The surface this nanobody covers on the Thermococcus mRNA interferase RelE/StbE is mainly helical, with neighboring strands and loops along its edge. It mixes hydrophobic side chains with polar and positively charged ones, and the nanobody meets it with framework residues as well as its CDR loops.

Target sequence: MSSGGSWVYKLLFHREVLKDMKKIPPETQLRIKQVLQTLKIAPESIHKKPLKGYDDLFSVRVGDYRIIIEPNHEENIIFVWMISHRGKVYERLKRRKGE

Starting nanobody: QVQLVESGGGSVQAGGSLRLSCAASGRTVSFRNMAWFRQAPGKERENVAVITWKDGKTYYAESVKGRFTISRDNAKNTVYLQMNSLKPEDTAVYYCAALEDDDDDDKGNGWWQYWGQGTQVTVSS

The predicted pose of the binder on its target:
């Protein structure tokens, strides 16, 4: 039996994500919050793209913005690294990961 | 041009059941996902159930597992939410949401493109 069946995922957030959200237009903030709710209960159903140059990171698209996530299916955890405009993802992510 | 219309809301006593429907109309679309959300007064909207269109997999919030069942009717482009063992905490406006399965990930608007206007569910103790 797979351990990932009906279990709800725990979302963990990088400490700067709240600051990221505050920079985003309110209407898009609402859409992002709704997608985060879906990530918690249906992570396998979320269409996401592998992030170039990173093995375990994915990008979830909401308009011009991206939610950068690191799923851990063994622990039923999704770590949210950042929420950023699509044009700023790689530069800002390098700083957050210490790369 | 794609419209989602919910129906089936109403008032019931605690322990009762309701079945919500959400029909998609307008242009013909292929869906990737459909979902039910709910929003109680003074609270943020929460996702309560998701169905994946192609394989029919279903997902539920912990607060509704075992009580709610999402299902679909492919022929009618309709999703349902069967709500059993209703509690006063389930009182909310219920919204249907959908994501179109488009061919080009770079051209779409991303997640939860379409929303219905909502249907009220009231559960009295």
């Amino acid at each position: 039996m797979s351990s990932g069946g009906s279990w709800v995922y725990k979302l963990l957030f990088h400490r700067e994500v709240l600051k990221d959200m505050k920079k985003i237009p309110p209407e898009t903030q609402l859409r992002i919050k709704q997608v985060l709710q879906t990530l918690k209960i249906a992570p396998e159903s979320i269409h996401k793209k592998p992030l170039k140059g990173y093995d375990d990171l994915f990008s979830v698209r909401v308009g011009d913005y991206r939610i950068i996530i690191e799923p851990n299916h063994e622990e039923n955890i999704i770590f949210v690294w950042m929420i950023s405009h699509r044009g700023k993802v790689y530069e800002r992510l390098k700083r957050r990961k210490g790369e | 041009q794609v419209q989602l219309v919910e129906s089936g809301g109403g008032s019931v006593q605690a322990g009762g059941s309701l079945r919500l429907s959400c029909a998609a109309s307008g242009r013909t679309v292929s869906f990737r996902n459909m979902a039910w959300f709910r929003q109680a007064p003074g609270k943020e909207r929460e996702n309560v159930a998701v169905i994946t269109w192609k394989d029919g997999k279903t997902y539920y919030a912990e607060s509704v597992k075992g009580r709610f069942t999402i299902s679909r009717d492919n022929a009618k482009n309709t999703v349902y939410l069967q709500m059993n063992s209703l509690k006063p905490e389930d009182t909310a406006v219920y919204y249907c949401a959908a994501l179109e399965d488009d061919d080009d990930d770079d051209k779409g608007n991303g997640w939860w493109q379409y929303w219905g206007q909502g249907t009220q569910v009231t559960v009295s103790s």

Numbering runs sequentially along each chain, without an antibody numbering scheme. All structures and binding outcomes here are computed, and none has been tested experimentally. Every mutation is in the nanobody, and each variant is built on and compared with the running best.

## Variant 1: R32K and W111R

Together, R32K and W111R are expected to reduce affinity sharply. In the starting design, CDR1's Arg32 hydrogen-bonds to target His47, while CDR3's Trp111 packs against target Val35, Ser45, Ile46 and His47. The variant has no reliable pose. Putting a positive charge into that partly hydrophobic patch, near target Arg31 and Arg61, is a plausible cause, though the lysine may contribute.

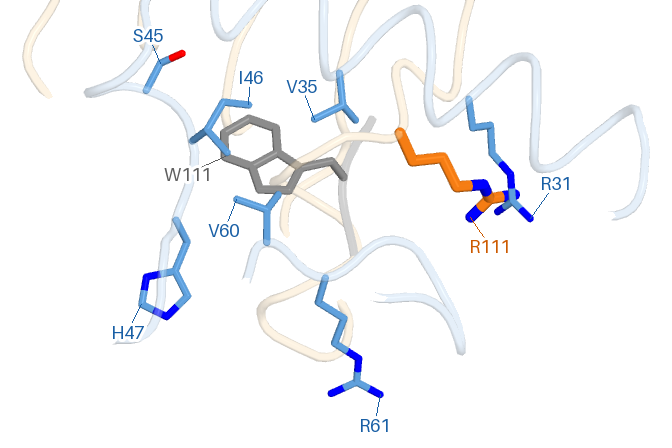
W111R beside target Val35, Ile46 and His47, with the old side chain gray, the new one orange and target residues blue. Throughout, dashed lines are the polar contacts of just the one model drawn; only those that persist from model to model count as bonds in the text.

## Variant 2: Y59V and G108E

Predicted binding is greatly reduced with Y59V and G108E. Tyr59 in CDR2 lies against target Ile41, Ala42 and Ser45, and the backbone of Gly108 in CDR3 hydrogen-bonds to target Arg61. No dependable complex emerges. Valine may be too short to replace the ring, or the loop may need glycine's flexibility.

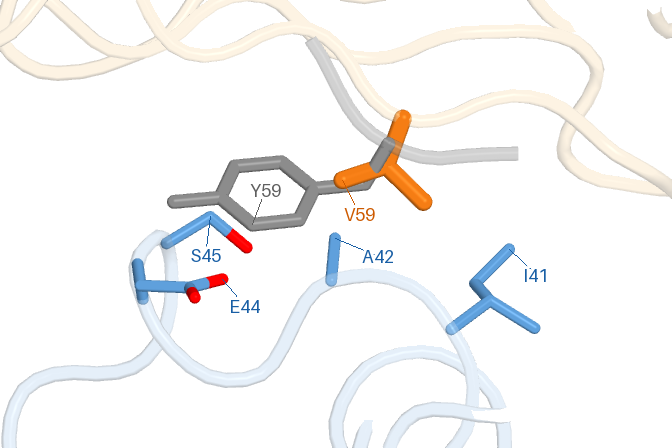
Y59V with target Ile41, Ala42, Glu44 and Ser45.

## Variant 3: Y59W and W111Q

The pairing of Y59W and W111Q is expected to enhance affinity. Trp59 keeps the tyrosine's contacts and extends to target Glu44, as suits a larger ring. Gln111 gives up packing on target Ser45 and His47, but still touches Val35 and Ile46 and keeps its backbone hydrogen bonds to Arg31 and Arg61. The nanobody's Asn33 also gains a hydrogen bond to the backbone of target Ser45.

Neither mutation can take the credit alone, but position 111 evidently can do without tryptophan. Both carry forward into the new running best.

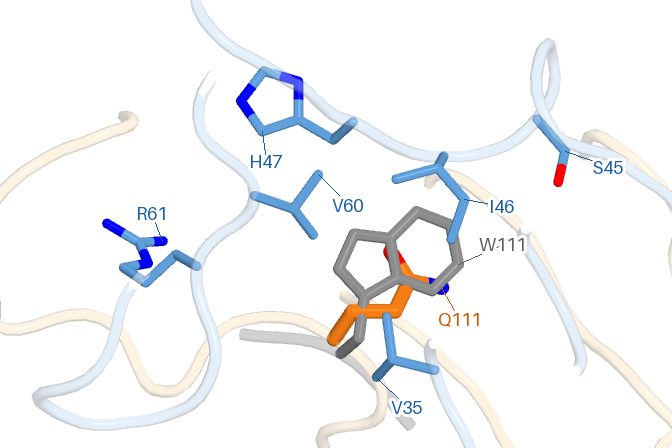
W111Q with target Val35, Ile46, His47 and Arg61.

## Variant 4: T58H and G110K

With T58H and G110K, predicted binding is much reduced. Thr58 in CDR2 only grazes target Gly5, and histidine finds no lasting partner. Gly110 in CDR3 has a backbone hydrogen bond to target Arg31, whereas lysine merely brushes Arg61. The nanobody also loses contacts from Phe37, Thr52 and Asn109 to target Gln34, Ser45 and Gly63, respectively. Repulsion between the lysine and the arginines could contribute.

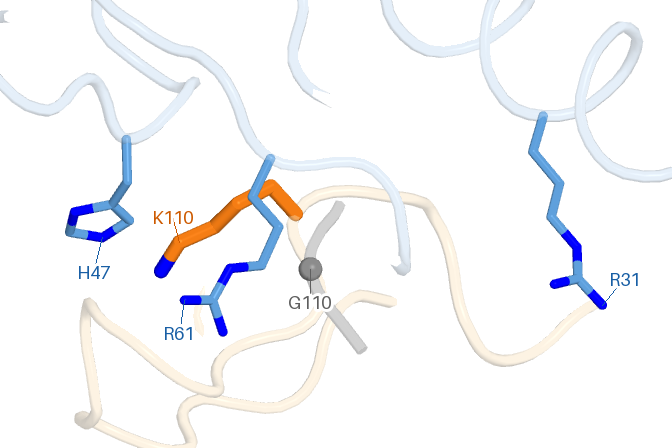
G110K with target Arg31, His47 and Arg61.

## Variant 5: W59V and W112F

Combining W59V with W112F is expected to reduce affinity severely. Valine removes the ring covering target Ile41, Ala42, Glu44 and Ser45. Trp112 in CDR3 packs against and hydrogen-bonds to target Thr38, and phenylalanine has no ring NH to donate. Either loss could explain why the pose becomes uncertain.

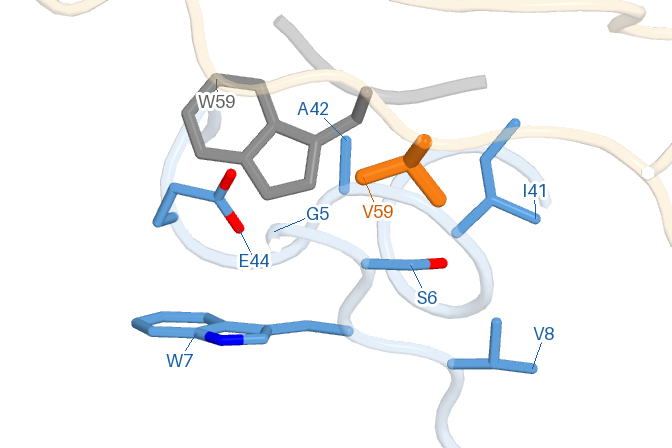
W59V with target Ile41, Ala42 and Glu44.

## Variant 6: T52W

On its own, T52W leaves predicted binding greatly reduced. Thr52 in CDR2 rests against target Ser45, and the tryptophan version has no credible placement. There is probably too little room here for a large ring.

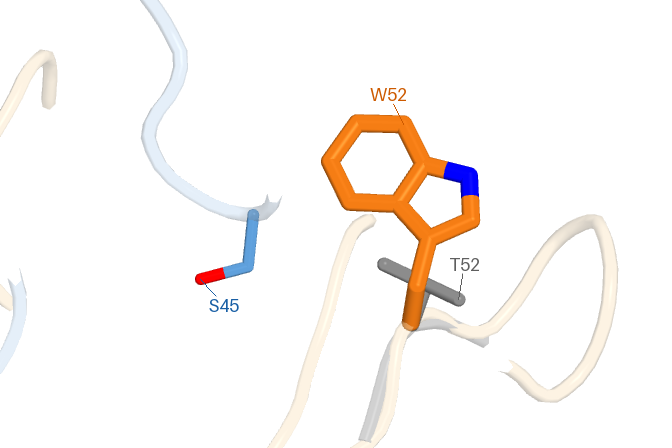
T52W near target Ser45, with the variant overlaid on the earlier pose.

## Variant 7: D105W and G108D

The CDR3 mutations D105W and G108D are expected to reduce affinity substantially. Asp105 hydrogen-bonds through its backbone to target Arg61, which Gly108 now touches only lightly. The variant yields no trustworthy pose. Although its net charge is the same, adding a bulky ring and losing a glycine may reshape the loop.

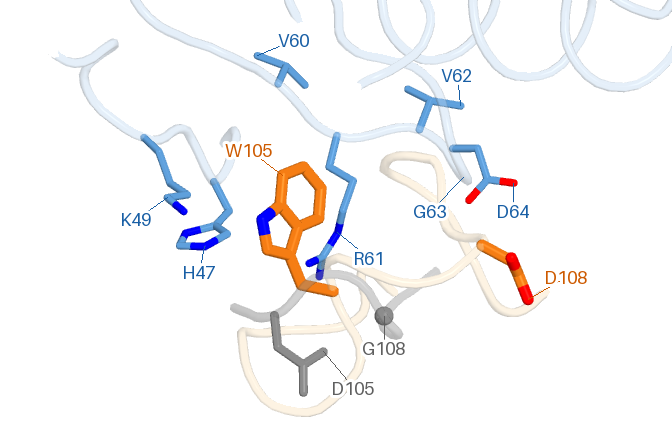
D105W and G108D overlaid on the earlier pose, near target His47, Lys49 and Arg61.

## Variant 8: T58L

Predicted binding is sharply reduced by T58L alone, and no reliable pose remains. Thr58's faint contact with target Gly5 does not explain so large an effect. This sensitivity also cautions against blaming the lysine alone in variant 4.

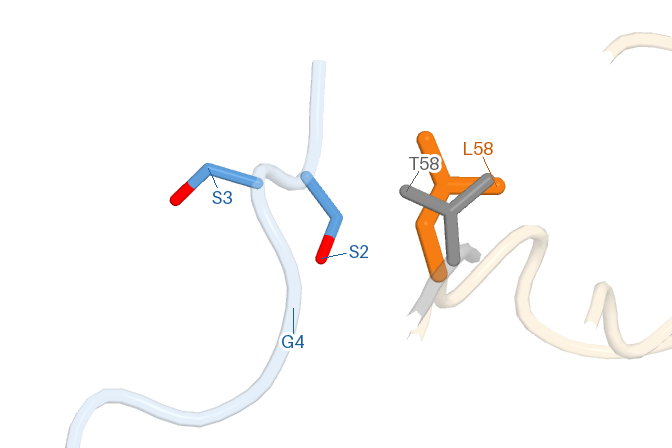
T58L overlaid on the earlier pose, near target Ser2, Ser3 and Gly4.

## Variant 9: V50S and D105S

For V50S with D105S, predicted binding is heavily reduced. Val50 in CDR2 packs against target Ile41 and Ala42, a nonpolar patch that serine would cover poorly. The other serine could in principle keep Asp105's backbone bond to target Arg61, but it removes a negative charge. The pose is too uncertain to show which matters.

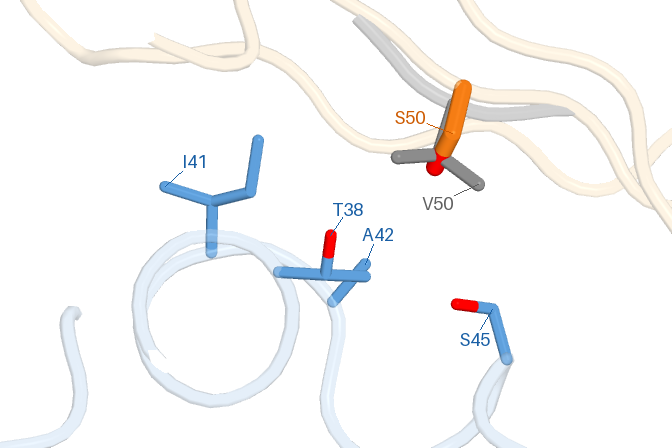
V50S overlaid on the earlier pose, beside target Thr38, Ile41, Ala42 and Ser45.

## Variant 10: R32N and Q111V

The combination of R32N and Q111V is expected to reduce affinity. Arg32 packs on target His47, while the shorter asparagine makes no steady contact. Val111 touches target Val62 in place of Val35 and Ile46, and lacks the glutamine's backbone bonds to Arg31 and Arg61. The nanobody's Asp104 gains a backbone bond to target Arg61, but Asn109 loses its bond to target Arg31. CDR3 appears to shift, perhaps because a β-branched residue suits its backbone poorly.

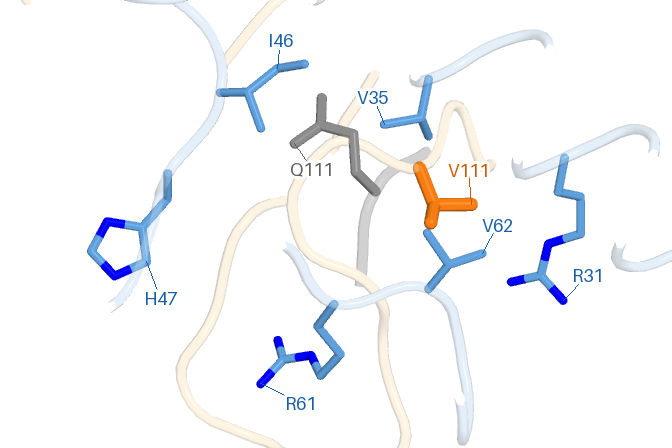
Q111V with target Arg31, Val35, Ile46, Arg61 and Val62.

## Variant 11: W59L and N109E

Predicted binding is strongly reduced when W59L accompanies N109E. Asn109 in CDR3 makes backbone hydrogen bonds to target Arg31 and Gly63, and Trp59 covers the patch around target Ala42. The variant cannot be placed with confidence. Aliphatic residues at 59 have fared badly each time, suggesting a need for a broad ring, though each came with a second mutation.

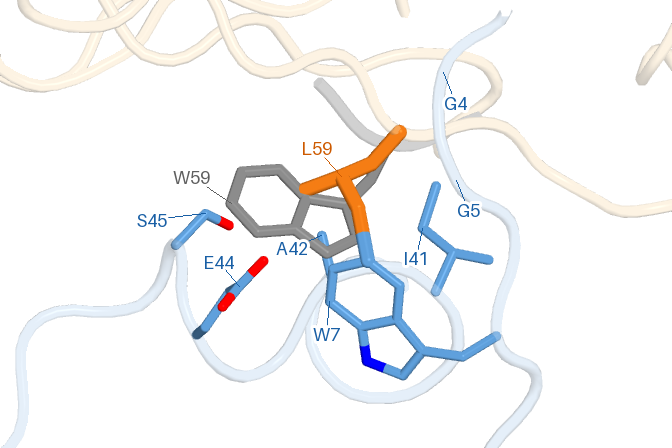
W59L with target Ile41, Ala42, Glu44 and Ser45.

## Variant 12: D105L

D105L by itself is expected to reduce affinity greatly. Asp105's bond to target Arg61 uses its backbone, yet leucine leaves no convincing pose. Taken with the tryptophan and serine variants, this suggests that the carboxylate matters, either by complementing the target's positive charge or by shaping CDR3.

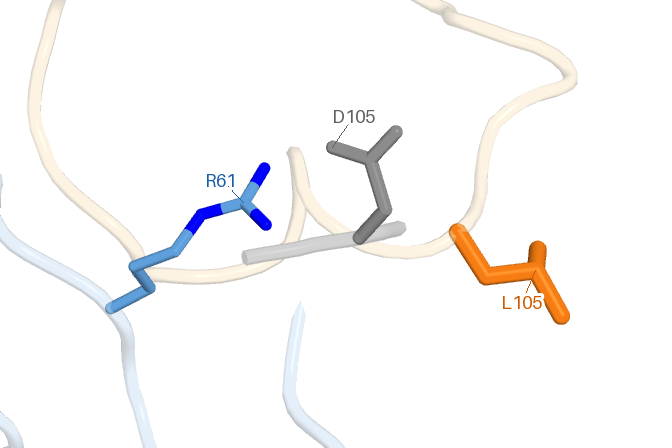
D105L near target Arg61, overlaid on the earlier pose.

## Variant 13: D104F

With D104F, predicted binding is again much reduced. Asp104 in CDR3 only skims target Arg61, so direct contact hardly explains the loss of a dependable pose. Longer-range charge attraction or loop shape may be responsible.

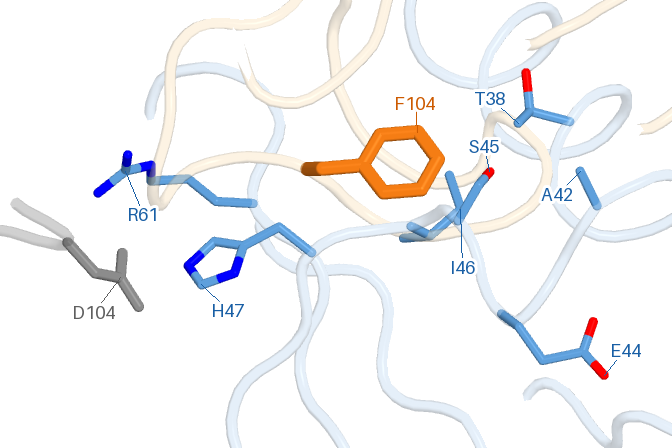
D104F overlaid on the earlier pose, with target Ser45, Ile46, His47 and Arg61.

## Variant 14: N33L

The single CDR1 mutation N33L is expected to enhance affinity. Leucine trades the asparagine's hydrogen bond to the backbone of target Ser45 for packing against that residue, and the nanobody's Arg32 now bonds to that backbone. In CDR3, Gly110 gains a backbone bond to target Arg61, and Gln111 packs on target Arg31. Thr52 loses its contact with target Ser45, and Asn109 its bonds to target Arg31 and Gly63.

Leucine seems to add nonpolar cover while a neighbor takes over the polar job. This variant becomes the running best.

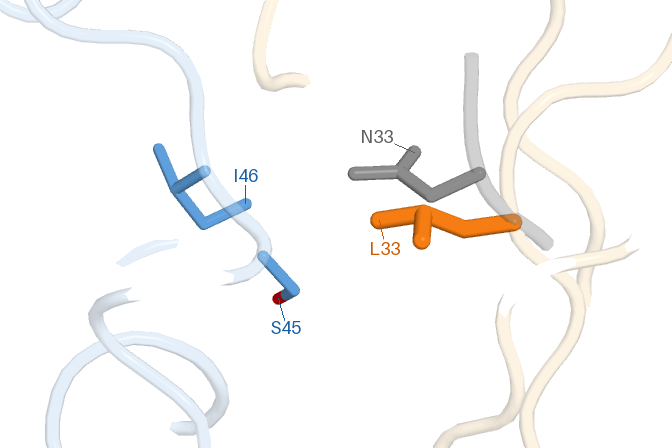
N33L with target Ser45 and Ile46.

## Variant 15: D102W and Q111H

Introducing D102W and Q111H leaves predicted binding sharply reduced. In the running best, CDR3's Asp102 forms a salt bridge with target Arg61, and Gln111 packs on target Arg31 and Val62. Tryptophan cannot make that bridge, and histidine is less flexible than glutamine. Either might account for the absence of a reliable pose.

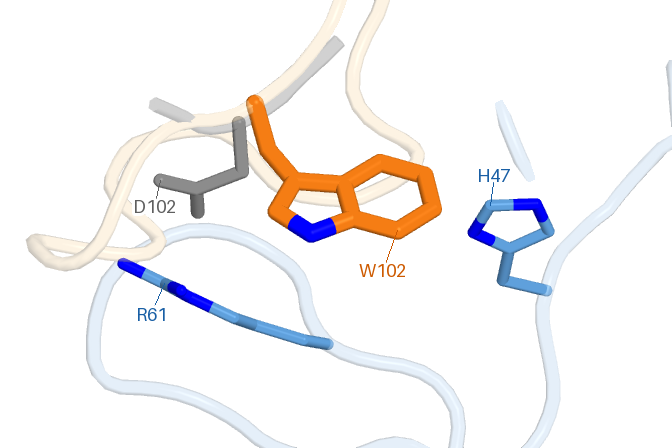
D102W near target His47 and Arg61, overlaid on the earlier pose.

## Variant 16: N109D and G110M

Predicted binding is improved by N109D with G110M. Asn109 only grazes target Arg61 and Gly63, whereas aspartate packs on Arg61, forms a salt bridge with it and hydrogen-bonds to the Gly63 backbone. Met110 keeps the glycine's backbone bond to Arg61 and adds packing against target Val35, Ile46, His47 and Val60, much of the patch that Trp111 originally covered. Elsewhere, Val50 gains contact with target Ile41, and Arg32 stops packing on target His47.

An acid beside arginine and a flexible nonpolar chain in a hydrophobic patch both make chemical sense, though their contributions are not separated. Both mutations are kept.

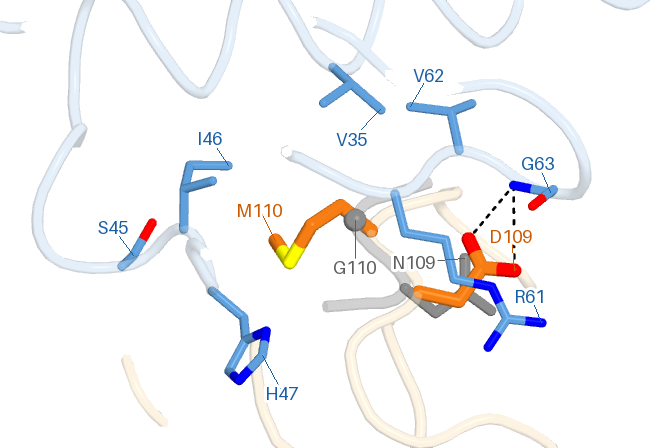
N109D and G110M with target Val35, Ile46, His47, Arg61 and Gly63.

## What this target wants

Variant 16 is the best design overall, carrying N33L, Y59W, N109D, G110M and W111Q. Its interface is modelled with confidence, and predicted binding is greatly improved over the start.

Final nanobody: QVQLVESGGGSVQAGGSLRLSCAASGRTVSFRLMAWFRQAPGKERENVAVITWKDGKTWYAESVKGRFTISRDNAKNTVYLQMNSLKPEDTAVYYCAALEDDDDDDKGDMQWQYWGQGTQVTVSS

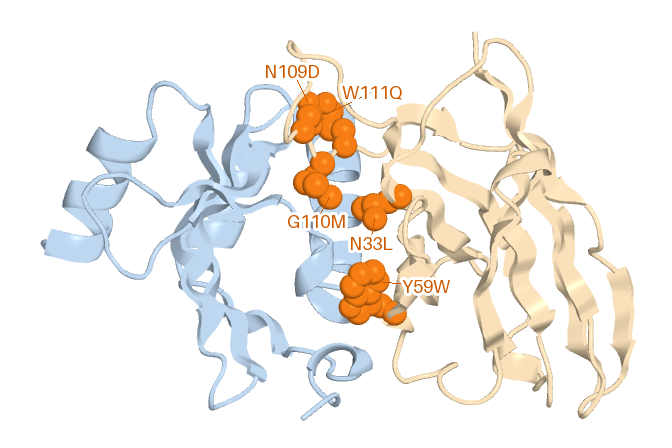
The final complex, with the target pale blue, the nanobody pale orange and side chains that differ from the start as orange spheres.

The predictions favor nonpolar cover in two places. Met110 fills the patch around target Val35, Ile46 and Val60, while Leu33, Val50 and a broad aromatic at 59 cover target Ile41, Ala42 and Ser45. Trp59 also hydrogen-bonds to target Glu44. Facing the target's arginines, the predictions favor an acidic CDR3, with Asp109 pairing with Arg61 and a neutral, polar Gln111 hydrogen-bonding to Arg31.

Trp112 holds target Thr38 through packing and a hydrogen bond. The framework, never varied here, supplies the rest: Phe37 and Trp115 on target Gln34, Asn47 on target Gln37, Thr38 and Ile41, Glu44 paired with target Lys33, and Lys65 bonded to the target's Ser6 backbone.

The clearest things to avoid, based on single mutations, are a large ring at 52, leucine at 58 and hydrophobic replacements for Asp104 or Asp105. With less certainty, the predictions also disfavor aliphatic residues at 59, positive charge at 110 or 111, and giving up Asp102 or Gly108.